# Side-chain swaps in a minibinder against FliJ

A methionine sits among lysines on a helical face of the target, the flagellar FliJ protein from Clostridia. The binder is a 63-residue minibinder with two helices.

Target sequence: MAKFLYKLQNILSIKVSLETQSKTAYAEASNKFDAEESKLKNLIQKRLDYEEQYRQLSKAILDIPAIQRCNSAIDITKDMIKKQMVTVKVAEKNLDLARNRLNSAMKERKTYEKLKENSFEVFMKDLNSEEKKEIDELVSFNYNDNIRETGE

Starting binder: MLSPEELEDAFFELFMQLYKDFSKLREDADDDGDGSDEELERKFFSFMLDMFEDFLEELEEAQ

Co-folded model of the target and the binder:
């Protein structure tokens, strides 16, 4: 029994290490996703700023070169946003994969913790049960007048 | 008849309009604005990116 519990502890240590590696991978994927999402939001805001700039240029005395530069910037940010949306989606898929791996590693670690706890409780219960049997045999063999009490 | 590129651009502009509408609704529902629920915003972005990715895949399969 002691060798079995020792082997369970060694397996549990491995599962804890695998869970820790999965936590690190999840944190890295989360940081990457947050960074790529922030880039997307910044690009969207840049596009909105250029659209406002275009509206202001259209109300003033027409500065044709400035209008053309603004339109070019709008077109460029459109392409950048479309590419960044794909990049964010890839980062999200990688984050979901890392989350699933972490959840599986946590579940395995918890399973082995419970197995170790249950195995130890069964072992201790059996030891206590053997001691109670020995005591009960001694009590029933010894002459010991227990007057029944009506404690209802 | 719209080319595949023109359809993609039309869907991109729909995406931008949805972003503007979501940002306005979030600001109206949360008087603080900057204290918006990041989880709700992240779910909205995920939904929009899923729609865009699905559209691009359908467009490529149609070619």
């Amino acid at each position: 029994m002691a060798k079995f519990l020792y082997k369970l502890q060694n397996i549990l240590s491995i599962k804890v290490s695998l869970e820790t590696q999965s936590k690190t991978a999840y944190a890295e994927a989360s940081n990457k996703f947050d960074a790529e999402e922030s880039k997307l939001k910044n690009l969207i805001q840049k596009r909105l700023d250029y659209e406002e700039q275009y509206r202001q240029l259209s109300k003033a005395i027409l500065d044709i070169p400035a209008i053309q530069r603004c339109n070019s910037a709008i077109d460029i940010t459109k392409d950048m946003i479309k590419k960044q949306m794909v990049t964010v989606k890839v980062a999200e898929k990688n984050l979901d994969l890392a989350r699933n791996r972490l959840n599986s590693a946590m579940k395995e670690r918890k399973t082995y913790e419970k197995l170790k706890e249950n195995s130890f409780e069964v072992f201790m219960k059996d030891l206590n049960s053997e001691e109670k049997k020995e005591i009960d045999e001694l009590v029933s063999f010894n002459y010991n007048d227990n007057i029944r009490e009506t404690g209802e | 008849m719209l080319s595949p590129e023109e359809l993609e651009d039309a869907f991109f502009e729909l995406f931008m309009q949805l972003y503007k509408d979501f940002s306005k609704l979030r600001e109206d529902a949360d008087d603080d604005g900057d204290g918006s629920d990041e989880e709700l915003e992240r779910k909205f972005f995920s939904f929009m990116l899923d729609m865009f990715e699905d559209f691009l895949e359908e467009l490529e399969e149609a070619q």

Every structure here, and every gain, loss or tie, is computed rather than measured. Each design is compared with the parent sequence, the best so far, and only improvements are carried forward.

## M16Q

The starting binder has no reliable pose, so the contacts of its Met16, in helix 1, are unknown. Does M16Q bind more tightly?

No, predicted binding is weaker. The pose remains uncertain and offers no explanation.

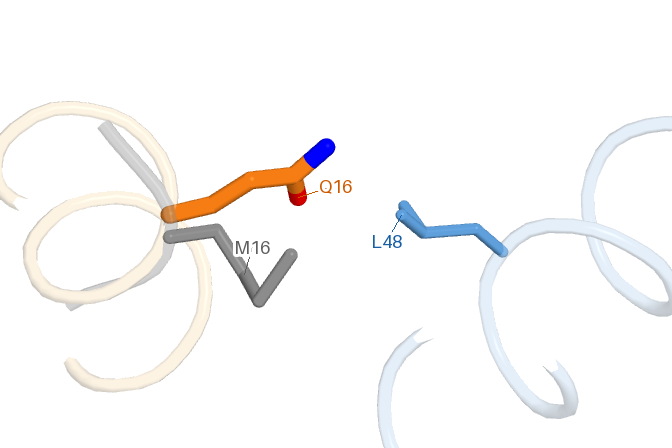
M16Q near target Leu48, with the old binder laid onto the new pose, the old side chain gray, the new one orange and the target blue. These views use one predicted model apiece and draw its polar contacts as dashes; the text follows the consensus of the predictions, so the two can differ.

## E53Y

Binder Glu53, in helix 2, likewise has no known partners. Does E53Y make a better or a worse binder?

A worse one, by prediction, again with no dependable pose to interpret.

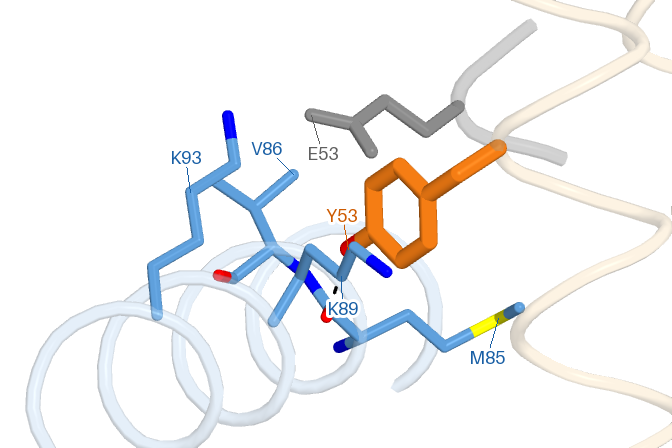
E53Y with target Met85, Val86, Lys89 and Lys93.

## D50E

This swap lengthens binder Asp50, in helix 2, whose contacts are also unknown. Does D50E enhance binding?

No, computed binding is about the same, and the binder's placement stays unresolved.

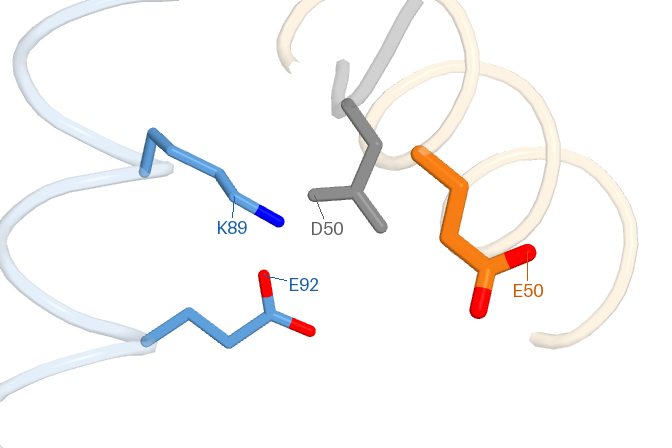
D50E with target Lys89 and Glu92.

## F12R

Binder Phe12, in helix 1, has no assignable contacts. How would F12R change engagement?

It weakens predicted engagement. Trading an aromatic ring for a charge may cost hydrophobic packing, but no trustworthy pose confirms this.

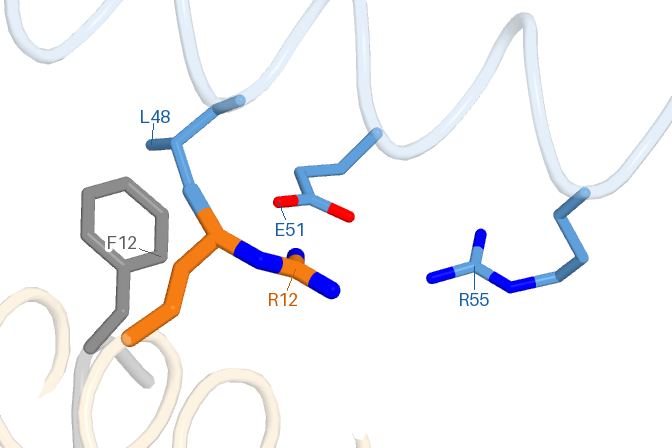
F12R with target Leu48, Glu51 and Arg55, the old binder laid onto the new pose.

## E41Y+R42F+D50E

Binder Glu41, Arg42 and Asp50 lie in helix 2, their partners unknown. Is E41Y+R42F+D50E deleterious?

Yes, it is predicted to be, and the pose stays uncertain. Since D50E alone is neutral, suspicion falls on the new aromatics.

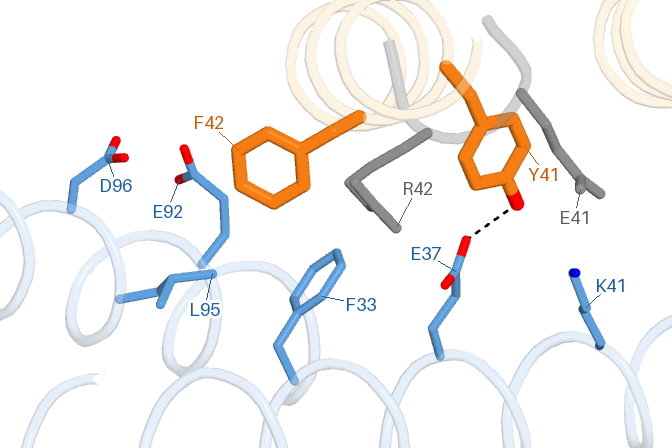
E41Y+R42F with target Phe33, Glu37, Lys41 and Glu92.

## F47Y

Binder Phe47, in helix 2 and without known contacts, gains a hydroxyl. Does F47Y bind more tightly?

Yes, modelled binding is tighter, and this becomes the parent sequence. The binder now has a defined pose, yet Tyr47 makes no consistent contact with the target, so the gain is unexplained.

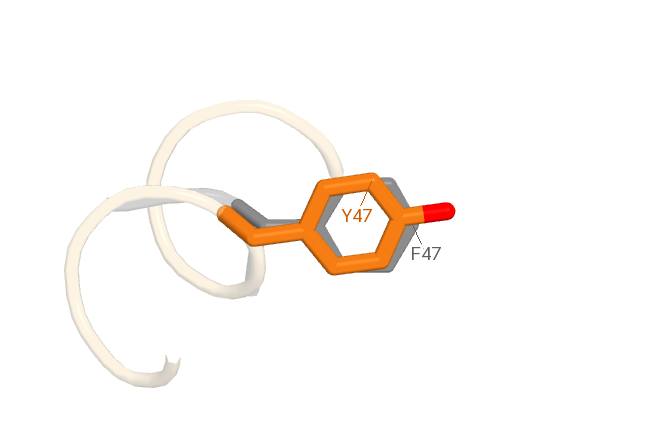
F47Y, with no target residue close enough to draw.

## F15M+K20R+E41H

In binder helix 1, Phe15 rests on target Ile44 and Met85, while Lys20 lies against Leu48 and pairs with Glu51. Binder Glu41 packs against and salt-bridges target Lys41. Is F15M+K20R+E41H better or worse?

Far worse, by prediction, and the pose becomes unreliable. Disturbed packing or charge pairing could be responsible, but no swap can be singled out.

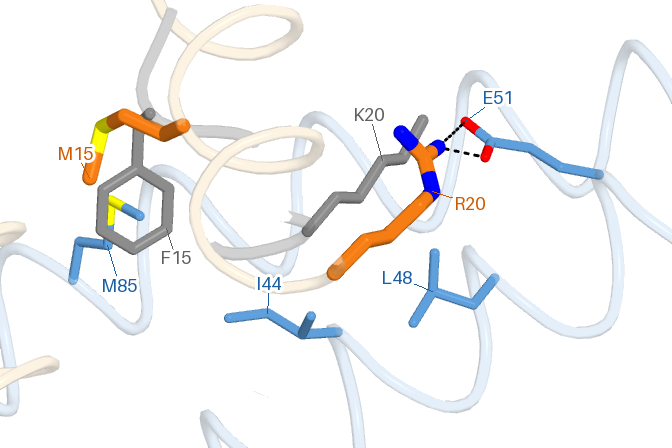
F15M+K20R with target Ile44, Leu48, Glu51 and Met85.

## E13V

Binder Glu13, in helix 1, forms a salt bridge with target Arg47. Does E13V enhance binding?

No, it reduces predicted binding and leaves no settled pose. Valine cannot pair with arginine and is a poorer helix former, and either may matter.

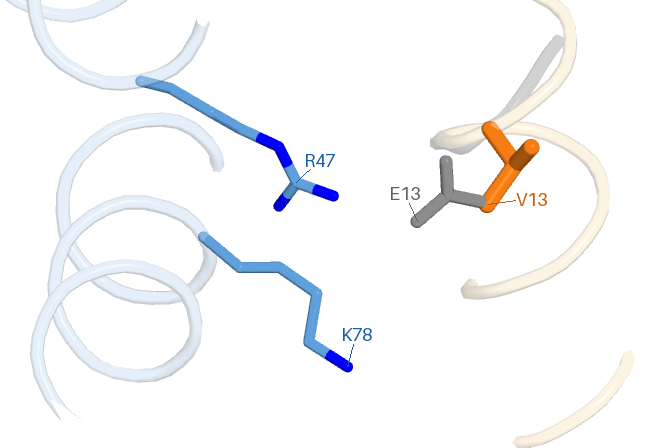
E13V with target Arg47 and Lys78, the variant laid onto the earlier design's pose.

## L49I

Binder Leu49, in helix 2, sits against target Met85 and Val88. How would L49I change engagement?

It weakens modelled engagement, and the placement becomes doubtful. Isoleucine is similarly hydrophobic but branches nearer the backbone, which suggests that shape matters here.

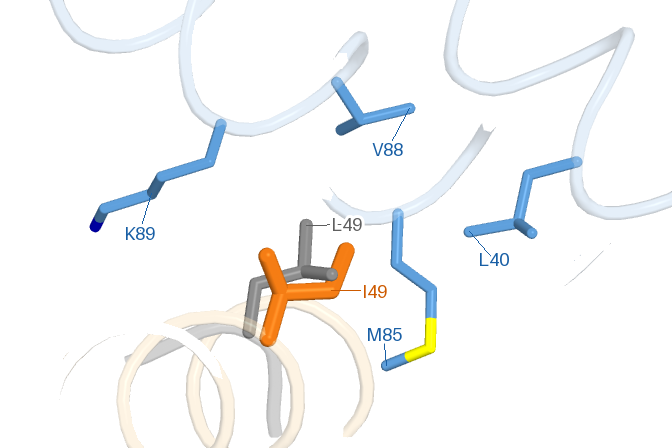
L49I with target Leu40, Met85, Val88 and Lys89.

## D50E in the F47Y background

Binder Asp50 now salt-bridges target Lys89, close to the like-charged Glu92. Is D50E deleterious here?

Yes, by prediction, and no clear pose remains. The longer side chain may fit poorly between these charges, a cost perhaps hidden earlier when the parent sequence had no defined pose to lose.

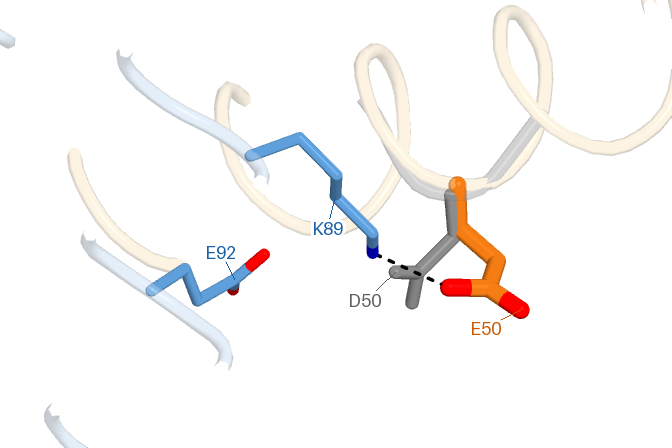
D50E with target Lys89 and Glu92.

## E8Q

Binder Glu8, in helix 1, lies against target Lys82. Does E8Q bind more tightly?

No, predicted binding is far weaker, with no reliable pose. Glutamine keeps the size but drops the charge, so attraction to the target's lysines is probably important.

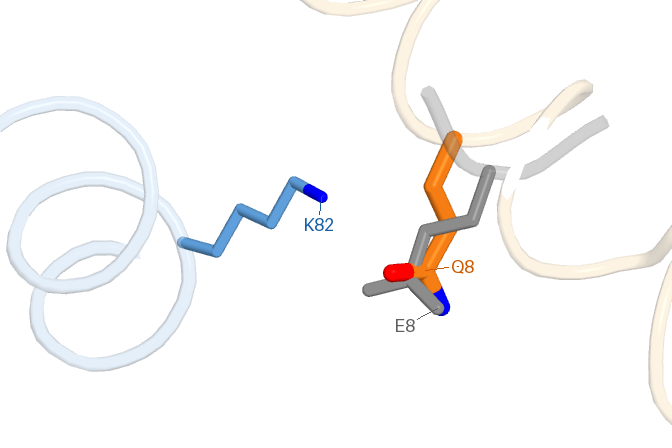
E8Q with target Lys82.

## F15L

Binder Phe15 rests on target Ile44 and Met85. Does F15L make a better or a worse binder?

A better one, as computed, and the swap joins the parent sequence. Leu15 keeps the Met85 contact, while binder Phe11 reaches target Met85 and binder Glu8 reaches target Lys78. The smaller side chain may let helix 1 settle differently.

The gain comes although binder Arg26 approaches the like-charged target Lys41, and binder Asp9, Glu13 and Lys20 lose their salt bridges. The Glu13 bridge therefore seems dispensable, and may not explain the E13V result.

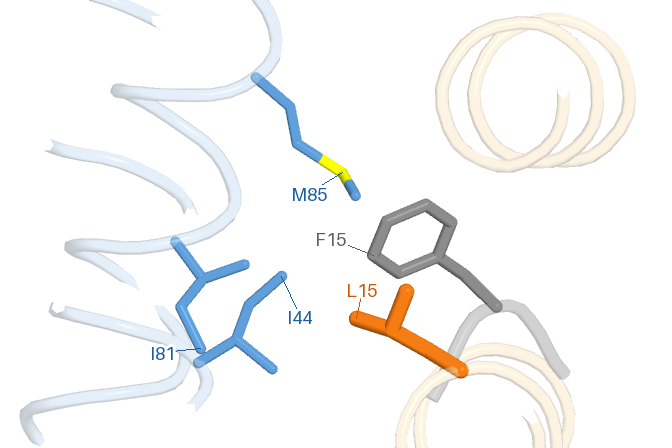
F15L with target Ile44, Ile81 and Met85.

## F45L

Binder Phe45, in helix 2, presses against target Glu37, Leu40 and Lys41. How would F45L change engagement?

It strengthens predicted engagement and is carried forward. Leu45 meets target Phe33, Glu37 and Val88, while binder Leu15 and Phe44 pick up target Ile44 and Lys41, respectively. Less bulk may let these neighbours close in, although binder Glu41 also nears the like-charged target Glu37.

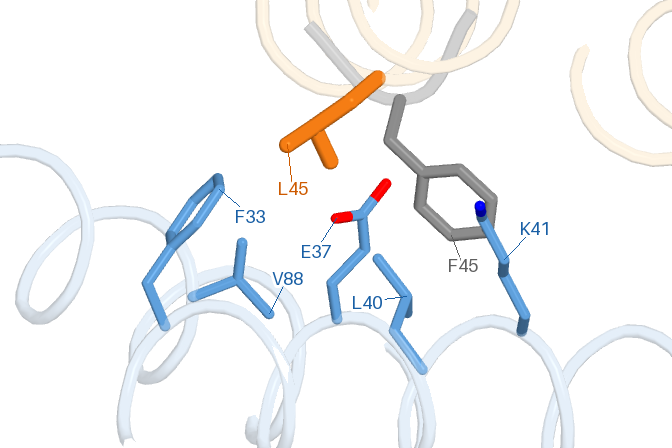
F45L with target Phe33, Glu37, Leu40, Lys41 and Val88.

## L2M+F22Y+M48A

Binder Leu2, in a loop, and Phe22, in helix 1, make no lasting target contact, while Met48, in helix 2, leans on target Ile44. Is L2M+F22Y+M48A deleterious?

No, it is predicted to be advantageous and becomes the parent sequence. Met2 still has no partner, Tyr22 grazes target Lys41, and Ala48 only brushes target Met85. Binder Phe44 shifts from target Lys41 to Ile44, and binder Phe11 regains a Met85 contact lost with F45L. Alanine may make room for this repacking, but no design isolates it.

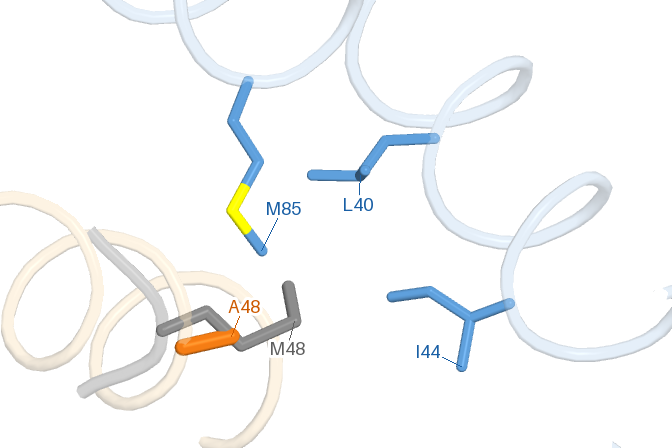
M48A with target Leu40, Ile44 and Met85.

## F12L+Y19F+L45N

Binder Phe12 nestles among target Arg47, Lys78, Ile81 and Lys82. Binder Tyr19, also in helix 1, covers target Ile44, Gln45 and Leu48 and hydrogen-bonds to Gln45. Binder Leu45 now touches target Glu37 and Leu40. Does F12L+Y19F+L45N enhance binding?

No, it greatly reduces predicted binding, and the pose is no longer dependable. Shrinking position 12, removing a hydroxyl and making position 45 polar could each contribute, and this design cannot separate them.

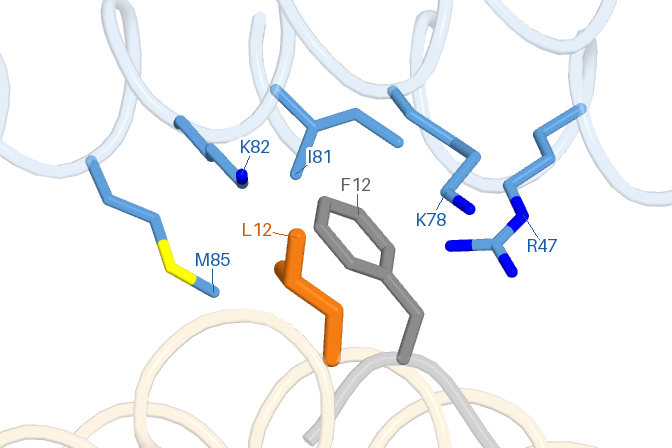
F12L with target Arg47, Lys78, Ile81, Lys82 and Met85.

## Y19F+R42K+K43Q

Binder Tyr19 packs and hydrogen-bonds as above, while Arg42 and Lys43, in helix 2, have no regular target partners. How would Y19F+R42K+K43Q change engagement?

Modelled engagement is essentially unchanged, so the parent sequence stands. Phe19 keeps the packing without the hydrogen bond, and Lys42 salt-bridges target Asp34 and Glu37. These changes may cancel, or each may matter little.

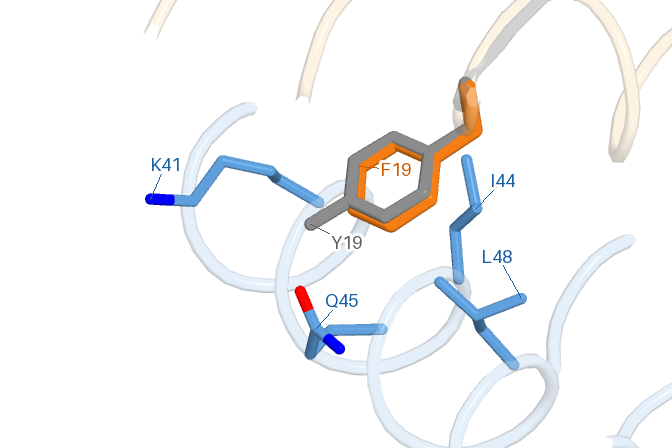
Y19F with target Lys41, Ile44, Gln45 and Leu48.

## E38R

Binder Glu38, in helix 2, has no persistent target contact. Is the charge reversal E38R deleterious?

No, it is computed to be neutral and is not kept. Arg38 finds no partner either, which probably explains the tolerance, although binder Glu8 stops packing against target Lys82.

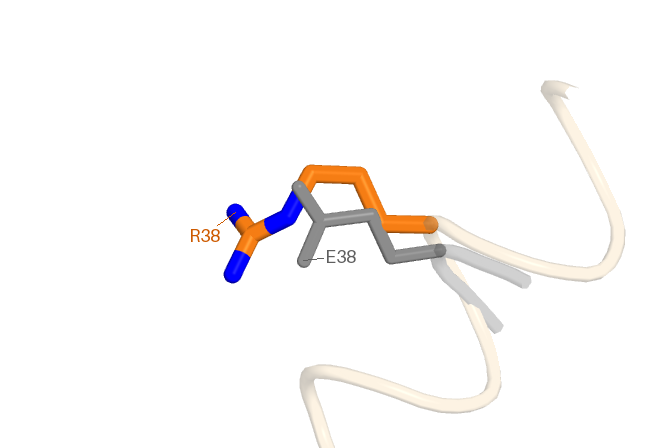
E38R, with no target residue close enough to draw.

## Y19F

Binder Tyr19 covers target Ile44, Gln45 and Leu48, with a hydrogen bond to Gln45. Does Y19F alone bind more tightly?

No, predicted binding is essentially unchanged, and tyrosine stays. Phe19 covers the same residues while some contacts shift elsewhere, so the ring seems to matter more than the hydroxyl. The large loss with F12L+Y19F+L45N thus probably comes from F12L, L45N or both.

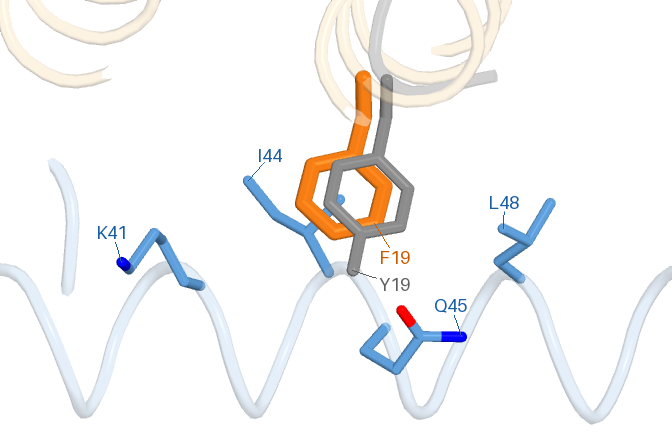
Y19F with target Lys41, Ile44, Gln45 and Leu48.

## L2M+F15L+F22Y+F45L+F47Y+M48A

The best design carries these swaps. It is predicted to bind far better than the starting binder, with a confidently modelled interface.

Final binder: MMSPEELEDAFFELLMQLYKDYSKLREDADDDGDGSDEELERKFLSYALDMFEDFLEELEEAQ

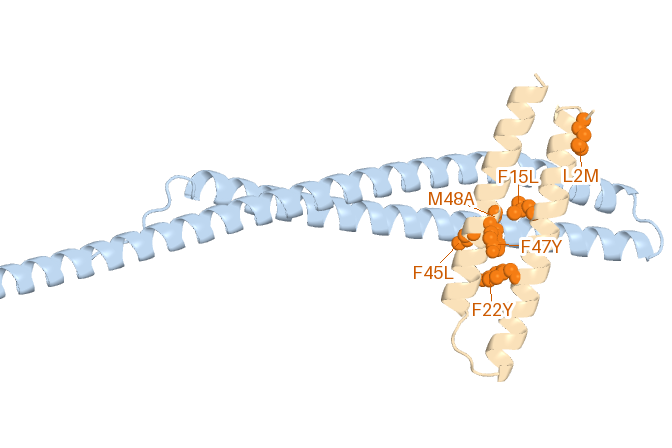
The whole final complex, with the target pale blue, the binder pale orange and side chains that differ from the start as orange spheres.

The predictions favor a hydrophobic binder face over target Ile44 and Met85. From binder helix 1, Phe11 and Leu15 meet Met85, Leu15, Met16 and Tyr19 meet Ile44, and Phe12 lies among Ile81 and its basic neighbours. From helix 2, Phe44 covers Ile44, Leu45 meets Glu37 and Leu40, and Leu49 and Phe52 converge on Met85.

On this binder face, they favor leucine over phenylalanine at 15 and 45, leucine over isoleucine at 49, and either tyrosine or phenylalanine at 19. Phe12 and Met16 look worth keeping. Tyr47 helps for reasons the contacts do not show, and Ala48 is supported only as part of a combination.

Around that face, they favor acids opposite the target's lysines, most clearly binder Glu8, which ends up salt-bridged to target Lys78 and Lys82. Binder Glu41 similarly pairs with target Lys41. The predictions argue against neutralizing Glu8, lengthening Asp50, placing valine at 13 and, less certainly, putting polar side chains at 12, 16 or 45.